The target is a bacterial DUF86 domain-containing protein: MNIKLVGSYYTKIVKSLKYLNYTYQRVLQLPVDPTQMSDPEKEVWDGFVTRFARSSDLFLSKFVKAYVRADDPAFDGSFRDHLNRAEKLRLIDSVDPWLEIRELRNVLVHEYSDSDLKNIFEKMIRYTPMVLDLEKRLAHASQGF

The starting design is an 82-residue minibinder: MSFASILRSFRRFSAKVDDAADDDDDDDEEREELVEEAVSIKSSVVSFLENNGGSESEEVLLLLLEMLDALDDFLLDVEESR

Predicted structure:
Amino acid sequence: MNIKLVGSYYTKIVKSLKYLNYTYQRVLQLPVDPTQMSDPEKEVWDGFVTRFARSSDLFLSKFVKAYVRADDPAFDGSFRDHLNRAEKLRLIDSVDPWLEIRELRNVLVHEYSDSDLKNIFEKMIRYTPMVLDLEKRLAHASQGF
Amino acid sequence: MSFASILRSFRRFSAKVDDAADDDDDDDEEREELVEEAVSIKSSVVSFLENNGGSESEEVLLLLLEMLDALDDFLLDVEESR
């Protein structure tokens, strides 16, 4: 059950990463400061943010959970417990960057000032290469079960 | 409903689904509320496309199609868990 979910979530992650990479390349050419964006530029950023959140949450909420429980079907714990186990299993190198990525998603579901958004967008730009790398990182894990 | 409003609704919905998954803390009532929310967002996307689809950018159209895909994935997952 969990092993089939790992493969299914890998497929969904790879699809989502194609969309994320598409908009990532576009936002790199756009202002990061919302006060300097046109309405079309804001639409591109909205797409980037949405794809960043979807890709990271497919990994953090779905793939990690399925992977840890496929390895240990009796595993029970919090979101952070699952990430700690994923680090132990070498699925991720470190927990802290992924906790920050989740925090970026949490911030985006609330309304924030333009100055807050600029900082959030800058951080998302910095973290996107790590999120895009999931295709390679997870390829073996999705097939090894 | 505007594109921006649909997108905000989708992001809030997505966060609720994933937070519930993180905690394994769904009950039947919460699950049914999320199903109703997913159907409502789908309806808004379809209505927006019917009213504006010919005039929107490729960026907006792609994102709307991705949202429909994600909503359908959620609804399928709920059916498979029953």

The binder lays its first and third helices across a largely helical site. Target residues there include acidic Asp46 and Asp57, basic Lys12, Arg26, Arg51, Arg54 and Arg102, and uncharged Tyr19, Thr50 and Phe79. All structures are modeled, so every binding effect is a prediction rather than a measurement. Each candidate is compared with the reference, the best design so far, which is initially the starting design.

Is the L7Y, D77K candidate predicted to bind more tightly than the reference? No, far less tightly. Binder Leu7 rests against target Asp46 and Thr50, and binder Asp77 forms a salt bridge with target Lys12. A larger ring might crowd the first spot, and lysine reverses the charge at the second, but no reliable complex emerges to test either idea.

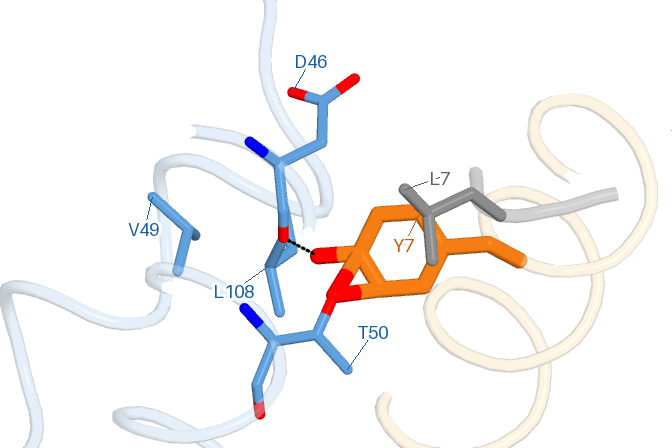
L7Y near target Asp46 and Thr50, with the old side chain gray, the new one orange and target residues blue. Throughout, dashed lines are the polar contacts of just the one model drawn; the discussion ignores those that don't recur across predictions.

What is the computed net effect of A15S with D73Y? A large loss in binding. In the reference, binder Ala15 touches target Arg105, while binder Asp73 lies against Lys12 and pairs with Arg54. Tyrosine cannot supply that negative charge, a plausible cost, though the candidate's placement is uncertain.

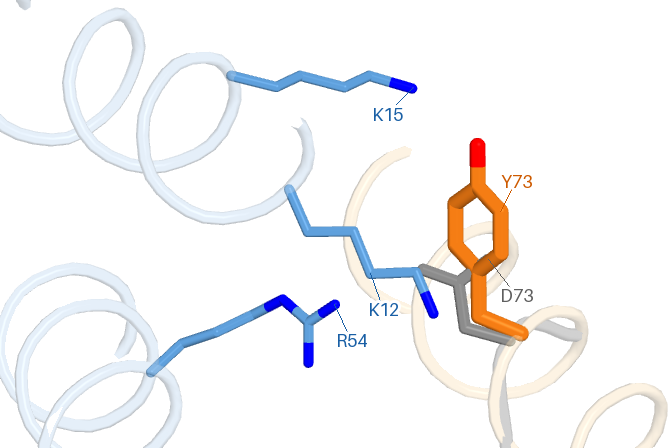
D73Y, laid onto the earlier pose, near target Lys12, Lys15 and Arg54.

How does predicted binding shift, if at all, with F3Y and L63A? It shifts sharply downward, leaving no dependable pose. Binder Phe3 has no lasting contact to lose, whereas Leu63 covers target Gly47 and Thr50. Glycine leaves room for a sizable neighbor, and alanine may be too short to fill it.

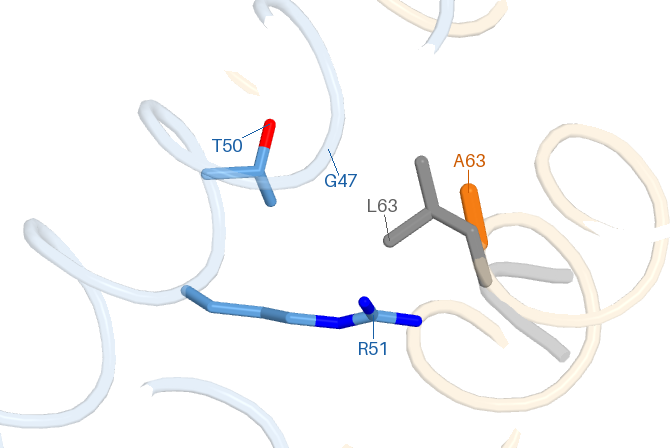
L63A near target Gly47, Thr50 and Arg51.

Do D18E and D73R weaken the modeled interaction? Yes, greatly, and the binder finds no convincing position. Binder Asp18 sits uncomfortably near target Asp57, and glutamate keeps that like charge. Arginine at binder position 73 replaces an acid paired with target Arg54, perhaps turning attraction into repulsion.

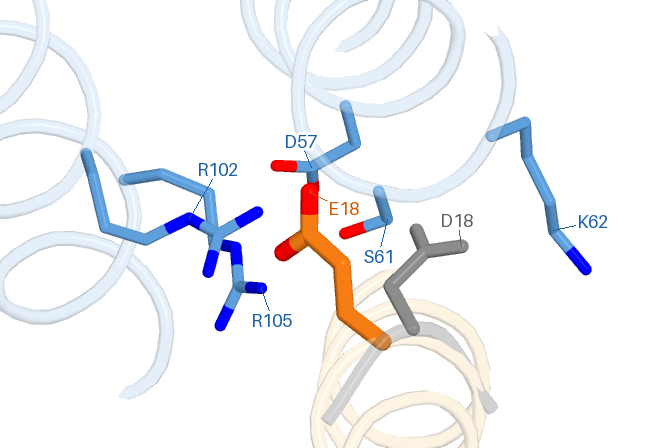
D18E, laid onto the earlier pose, near target Asp57, Ser61 and Arg102.

Might A4R with D18F make this a weaker binder? Not weaker; it is predicted to be stronger. Binder Ala4 has no stable partner, but Arg4 forms a salt bridge with target Asp46, as Arg11 now does too. Binder Phe18 removes the like charge beside target Asp57 and extends its packing to Leu60, Phe79 and Arg102, a patch that seems suited to an aromatic ring. Either substitution could outweigh the contacts lost with target Arg105, and both pass into the new reference.

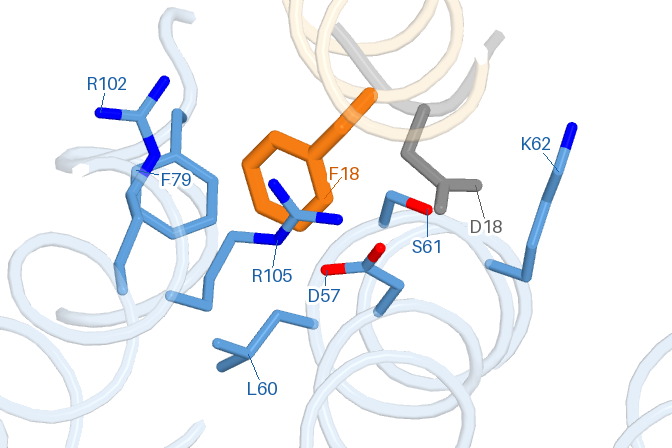
D18F among target Asp57, Leu60, Ser61, Phe79 and Arg102.

Were the binder to carry F3M and A21L, how would it fare? It is expected to bind far worse than the reference. Binder Phe3 grazes target Asp46, while methionine makes no lasting contact. Binder position 21 trades a backbone hydrogen bond with target Lys65 for packing on Lys62. Contacts with target Glu43 and Val44 also disappear, suggesting a disturbance beyond the substituted residues.

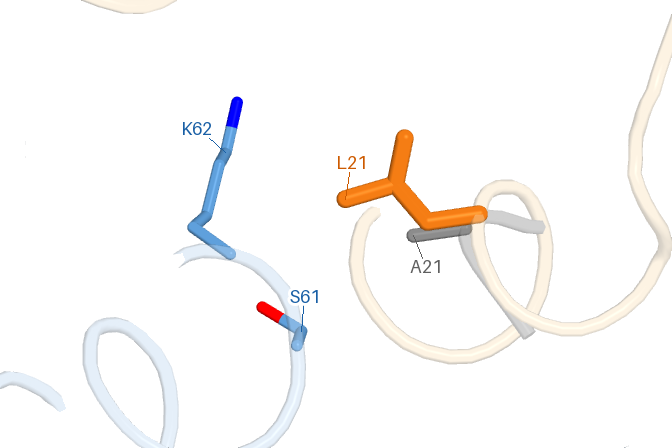
A21L near target Ser61 and Lys62.

Does the R11M, E66L candidate bind more tightly in the model? No, less tightly. Binder Met11 touches target Leu108 but gives up arginine's polar bonds to Asp46 and Thr50. Binder Leu66 lies against target Thr50 and Arg51, without glutamate's salt bridge to Arg51 or its contact with Tyr19. The new packing apparently cannot repay these combined losses.

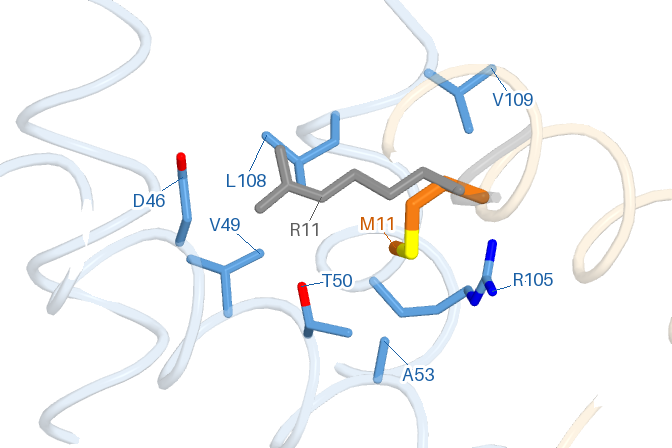
R11M near target Asp46, Thr50 and Leu108.

What net effect is predicted for R11E with R12Q? Essentially none. Binder Glu11 loses the bonds to target Asp46 but keeps a hydrogen bond to Thr50 and touches Leu108. Binder Gln12 only brushes target Val109, where arginine packs. Neither positive charge appears essential, and the reference stands.

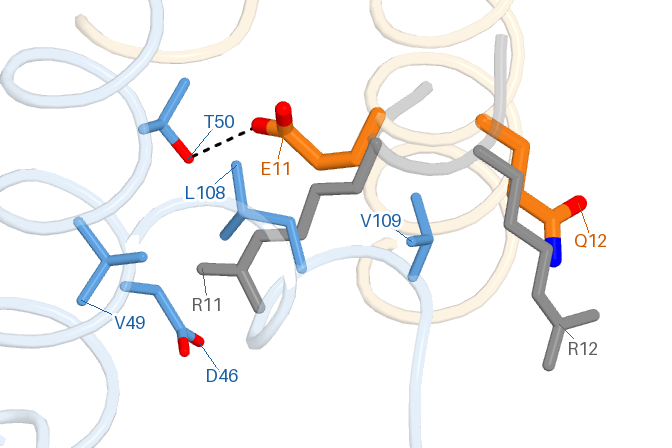
R11E and R12Q near target Asp46, Thr50, Leu108 and Val109.

Which way does computed binding move with R12M and E59K? Steeply downward, with no trustworthy complex. Binder Arg12 only packs against target Val109, but Glu59 pairs with Arg26, hydrogen-bonds to Tyr22 and touches Val44. Since position 12 has already accepted glutamine, a lysine facing target Arg26 is the likelier problem.

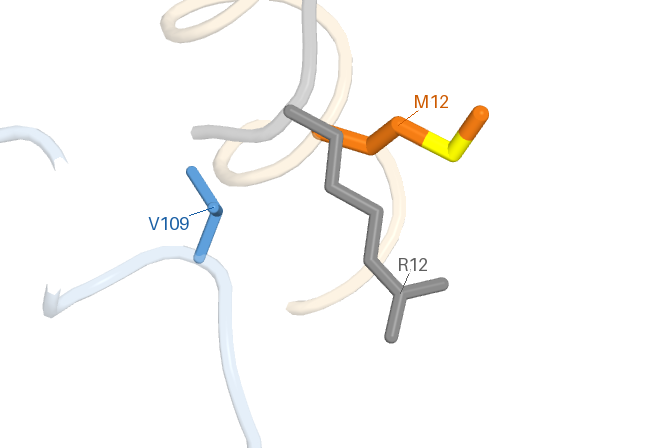
R12M, laid onto the earlier pose, near target Val109.

Do F3I and R8Q weaken the predicted interaction? Yes, they weaken it. Binder Ile3 packs against target Glu43 instead of grazing Asp46, while Gln8 loses arginine's salt bridge to target Glu111. The binder's Ser57 and Glu59 also release target Glu43 and Val44, respectively, so several losses may contribute.

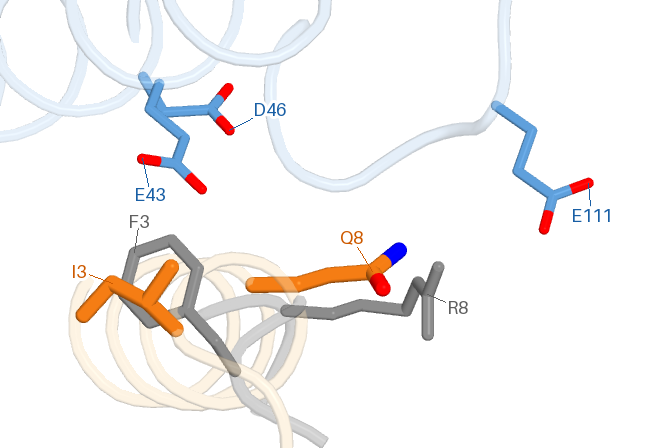
F3I and R8Q near target Glu43, Asp46 and Glu111.

Would R12H with E66D make a weaker binder? Not weaker, just about equivalent in the prediction. Binder His12 still touches target Val109, and Asp66 preserves both the Tyr19 contact and the Arg51 salt bridge. A shorter acid seems adequate here, but the reference is unchanged.

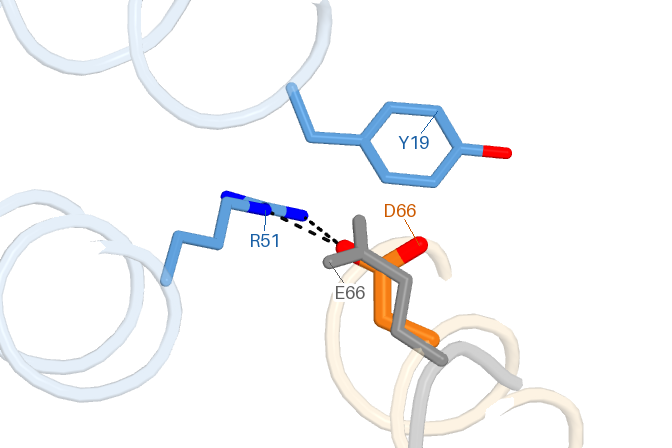
E66D near target Tyr19 and Arg51.

How would a binder carrying F10K and E66W fare? Far worse than the reference, by prediction. Lysine puts a charge where binder Phe10 packs against target Thr50, and tryptophan replaces the acid paired with target Arg51. Either could be costly, and the modeled pose is too uncertain to separate them.

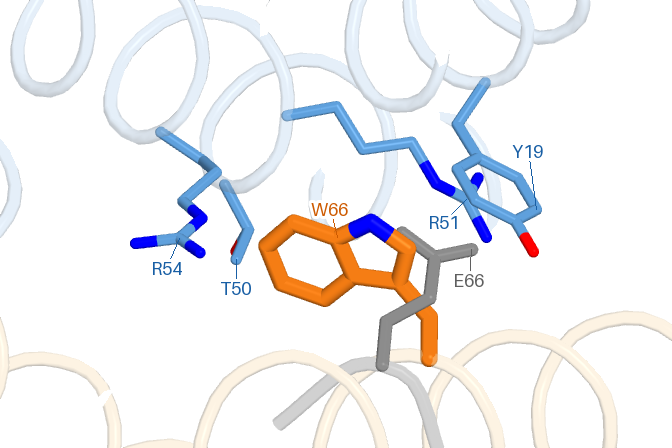
E66W near target Tyr19, Thr50, Arg51 and Arg54.

Is the D19Q, D22E candidate expected to bind more tightly? Yes, more tightly. In the reference, binder Asp19 and Asp22 both pair with target Arg102. Gln19 nearly lets go, while Glu22 keeps its salt bridge and its packing on target Phe79. One longer acid may serve this arginine better than two short ones, although the contacts do not clearly explain the gain. This candidate becomes the reference.

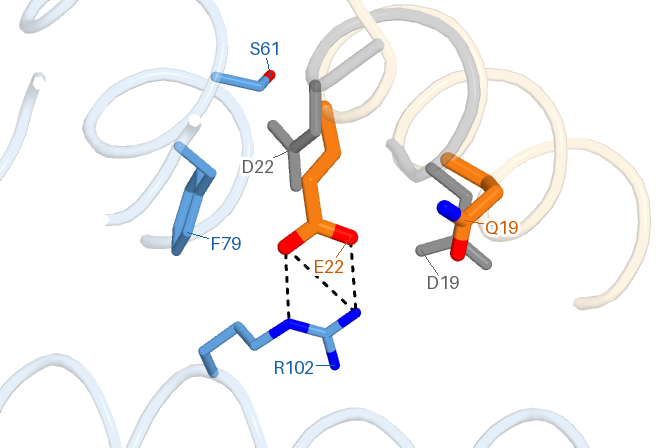
D22E and D19Q near target Ser61, Phe79 and Arg102.

What is the modeled net effect of S57K with E66Y? A large loss in binding. Binder Lys57, in a loop, replaces a hydrogen bond to target Glu43 with a salt bridge. Binder Tyr66 gains contacts with target Ser16 and Arg54 but forfeits the salt bridge to Arg51. Every candidate lacking an acid at position 66 has scored below its reference, which suggests that charge matters, though each carries a second substitution.

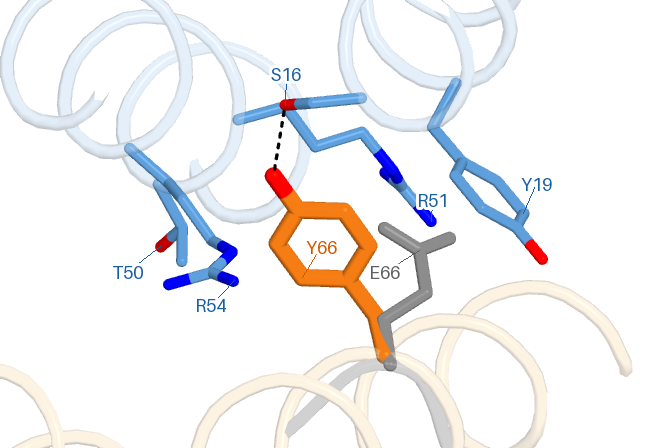
E66Y near target Ser16, Tyr19, Arg51 and Arg54.

How does predicted binding shift with S14I and F18R? It falls a long way. Binder Ser14 skims target Asp57 and Arg105, whereas isoleucine reaches Leu108. Binder Arg18 abandons the ring's contacts with target Leu60, Ser61, Phe79 and Arg102 and brings a like charge close to Arg105. With both charges nearby, this patch probably prefers a neutral side chain.

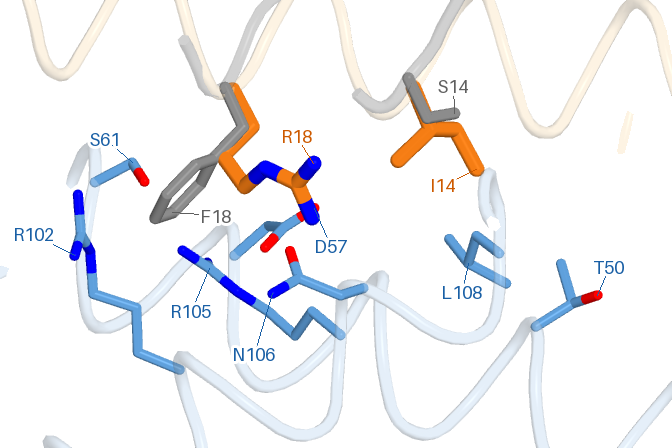
F18R and S14I near target Asp57, Arg102, Arg105 and Leu108.

Do E59D and L62F weaken the computed interaction? No, it is essentially unaffected. Binder Asp59 keeps the salt bridge to target Arg26 but loses Tyr22 and Val44, while Phe62 packs against target Tyr19, which leucine only skims. The effects may be small or may cancel, and the reference stays.

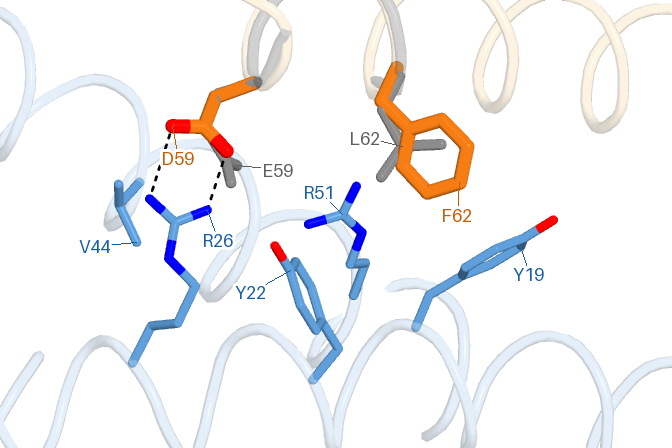
E59D and L62F near target Tyr19, Tyr22, Arg26 and Val44.

Might F3Y with E59D make this a weaker binder? It is predicted to be stronger, in fact. Binder Phe3 has no stable contact, but tyrosine's hydroxyl allows a hydrogen bond to target Asp46, which meanwhile loses its salt bridge with binder Arg11. Binder Asp59 again retains only target Arg26. Because E59D brings no gain alongside L62F, Tyr3 is the likelier contributor, and its earlier poor showing may reflect L63A. Both substitutions enter the reference.

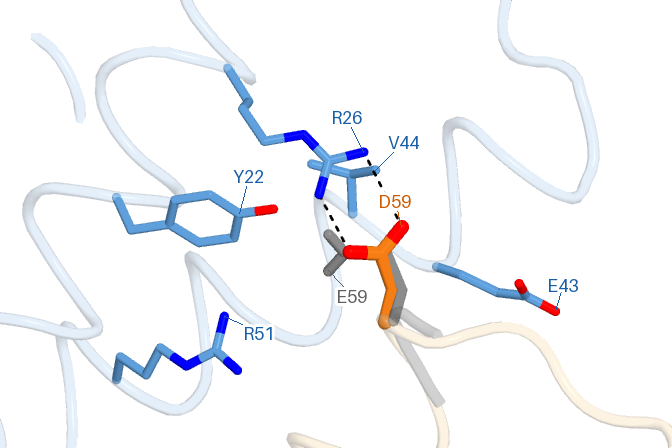
E59D near target Tyr22, Arg26 and Val44.

Were the binder to carry A21L and D77E, how would it fare? It is expected to be on par with the reference, which is retained. Binder Leu21 packs against target Ser61 and Lys62, where alanine makes only glancing contacts with Ser61 and Lys65. Binder position 77 switches its salt bridge from target Lys12 to Lys62. Leu21 thus seems tolerable here, hinting that F3M drives the earlier loss.

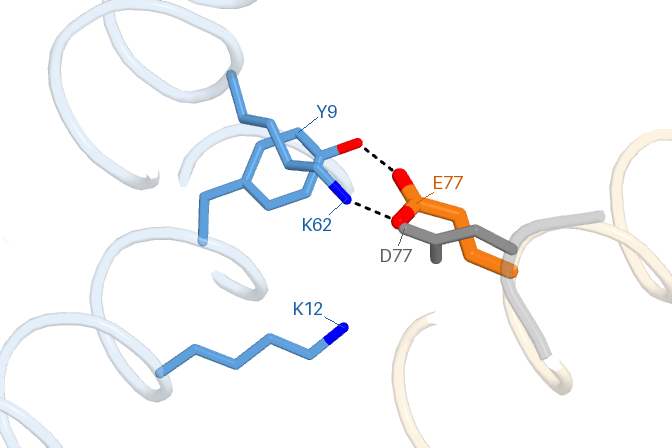
D77E near target Tyr9, Lys12 and Lys62.

The best design overall carries F3Y, A4R, D18F, D19Q, D22E and E59D. It has a confidently modeled interface and is predicted to bind far better than the starting design.

Its sequence is: MSYRSILRSFRRFSAKVFQAAEDDDDDDEEREELVEEAVSIKSSVVSFLENNGGSESEDVLLLLLEMLDALDDFLLDVEESR

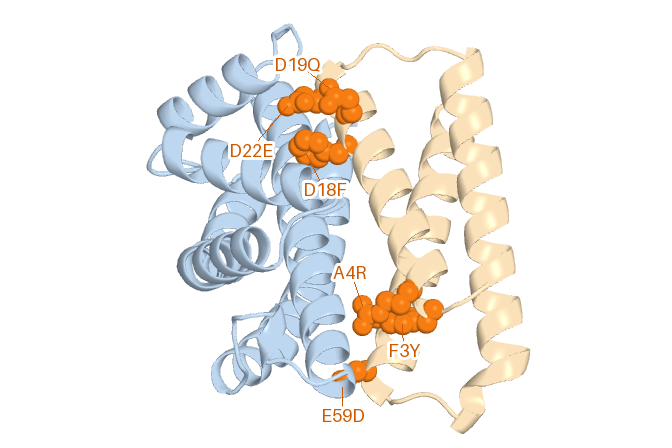
The final complex, with the target pale blue, the binder pale orange and side chains that differ from the start as orange spheres.

For this target, the predictions favor an aromatic ring at binder position 18, against target Leu60 and Phe79, and hydrogen-bond donors around target Asp46, supplied by binder Tyr3 and Arg4. They favor keeping hydrophobic bulk at binder positions 7, 10 and 63, over the target's Asp46, Gly47 and Thr50. Binder acids should meet the target's basic residues: position 22 with Arg102, 59 with Arg26, 66 with Arg51, 73 with Arg54 and 77 with a nearby lysine. Aspartate or glutamate appears workable at 59, 66 and 77.

The predictions disfavor reversing those charges, exchanging the acids at 66 or 73 for large rings, shrinking Leu63 and placing a charge at position 10 or 18. Because substitutions always come in pairs, each single-position preference remains an inference.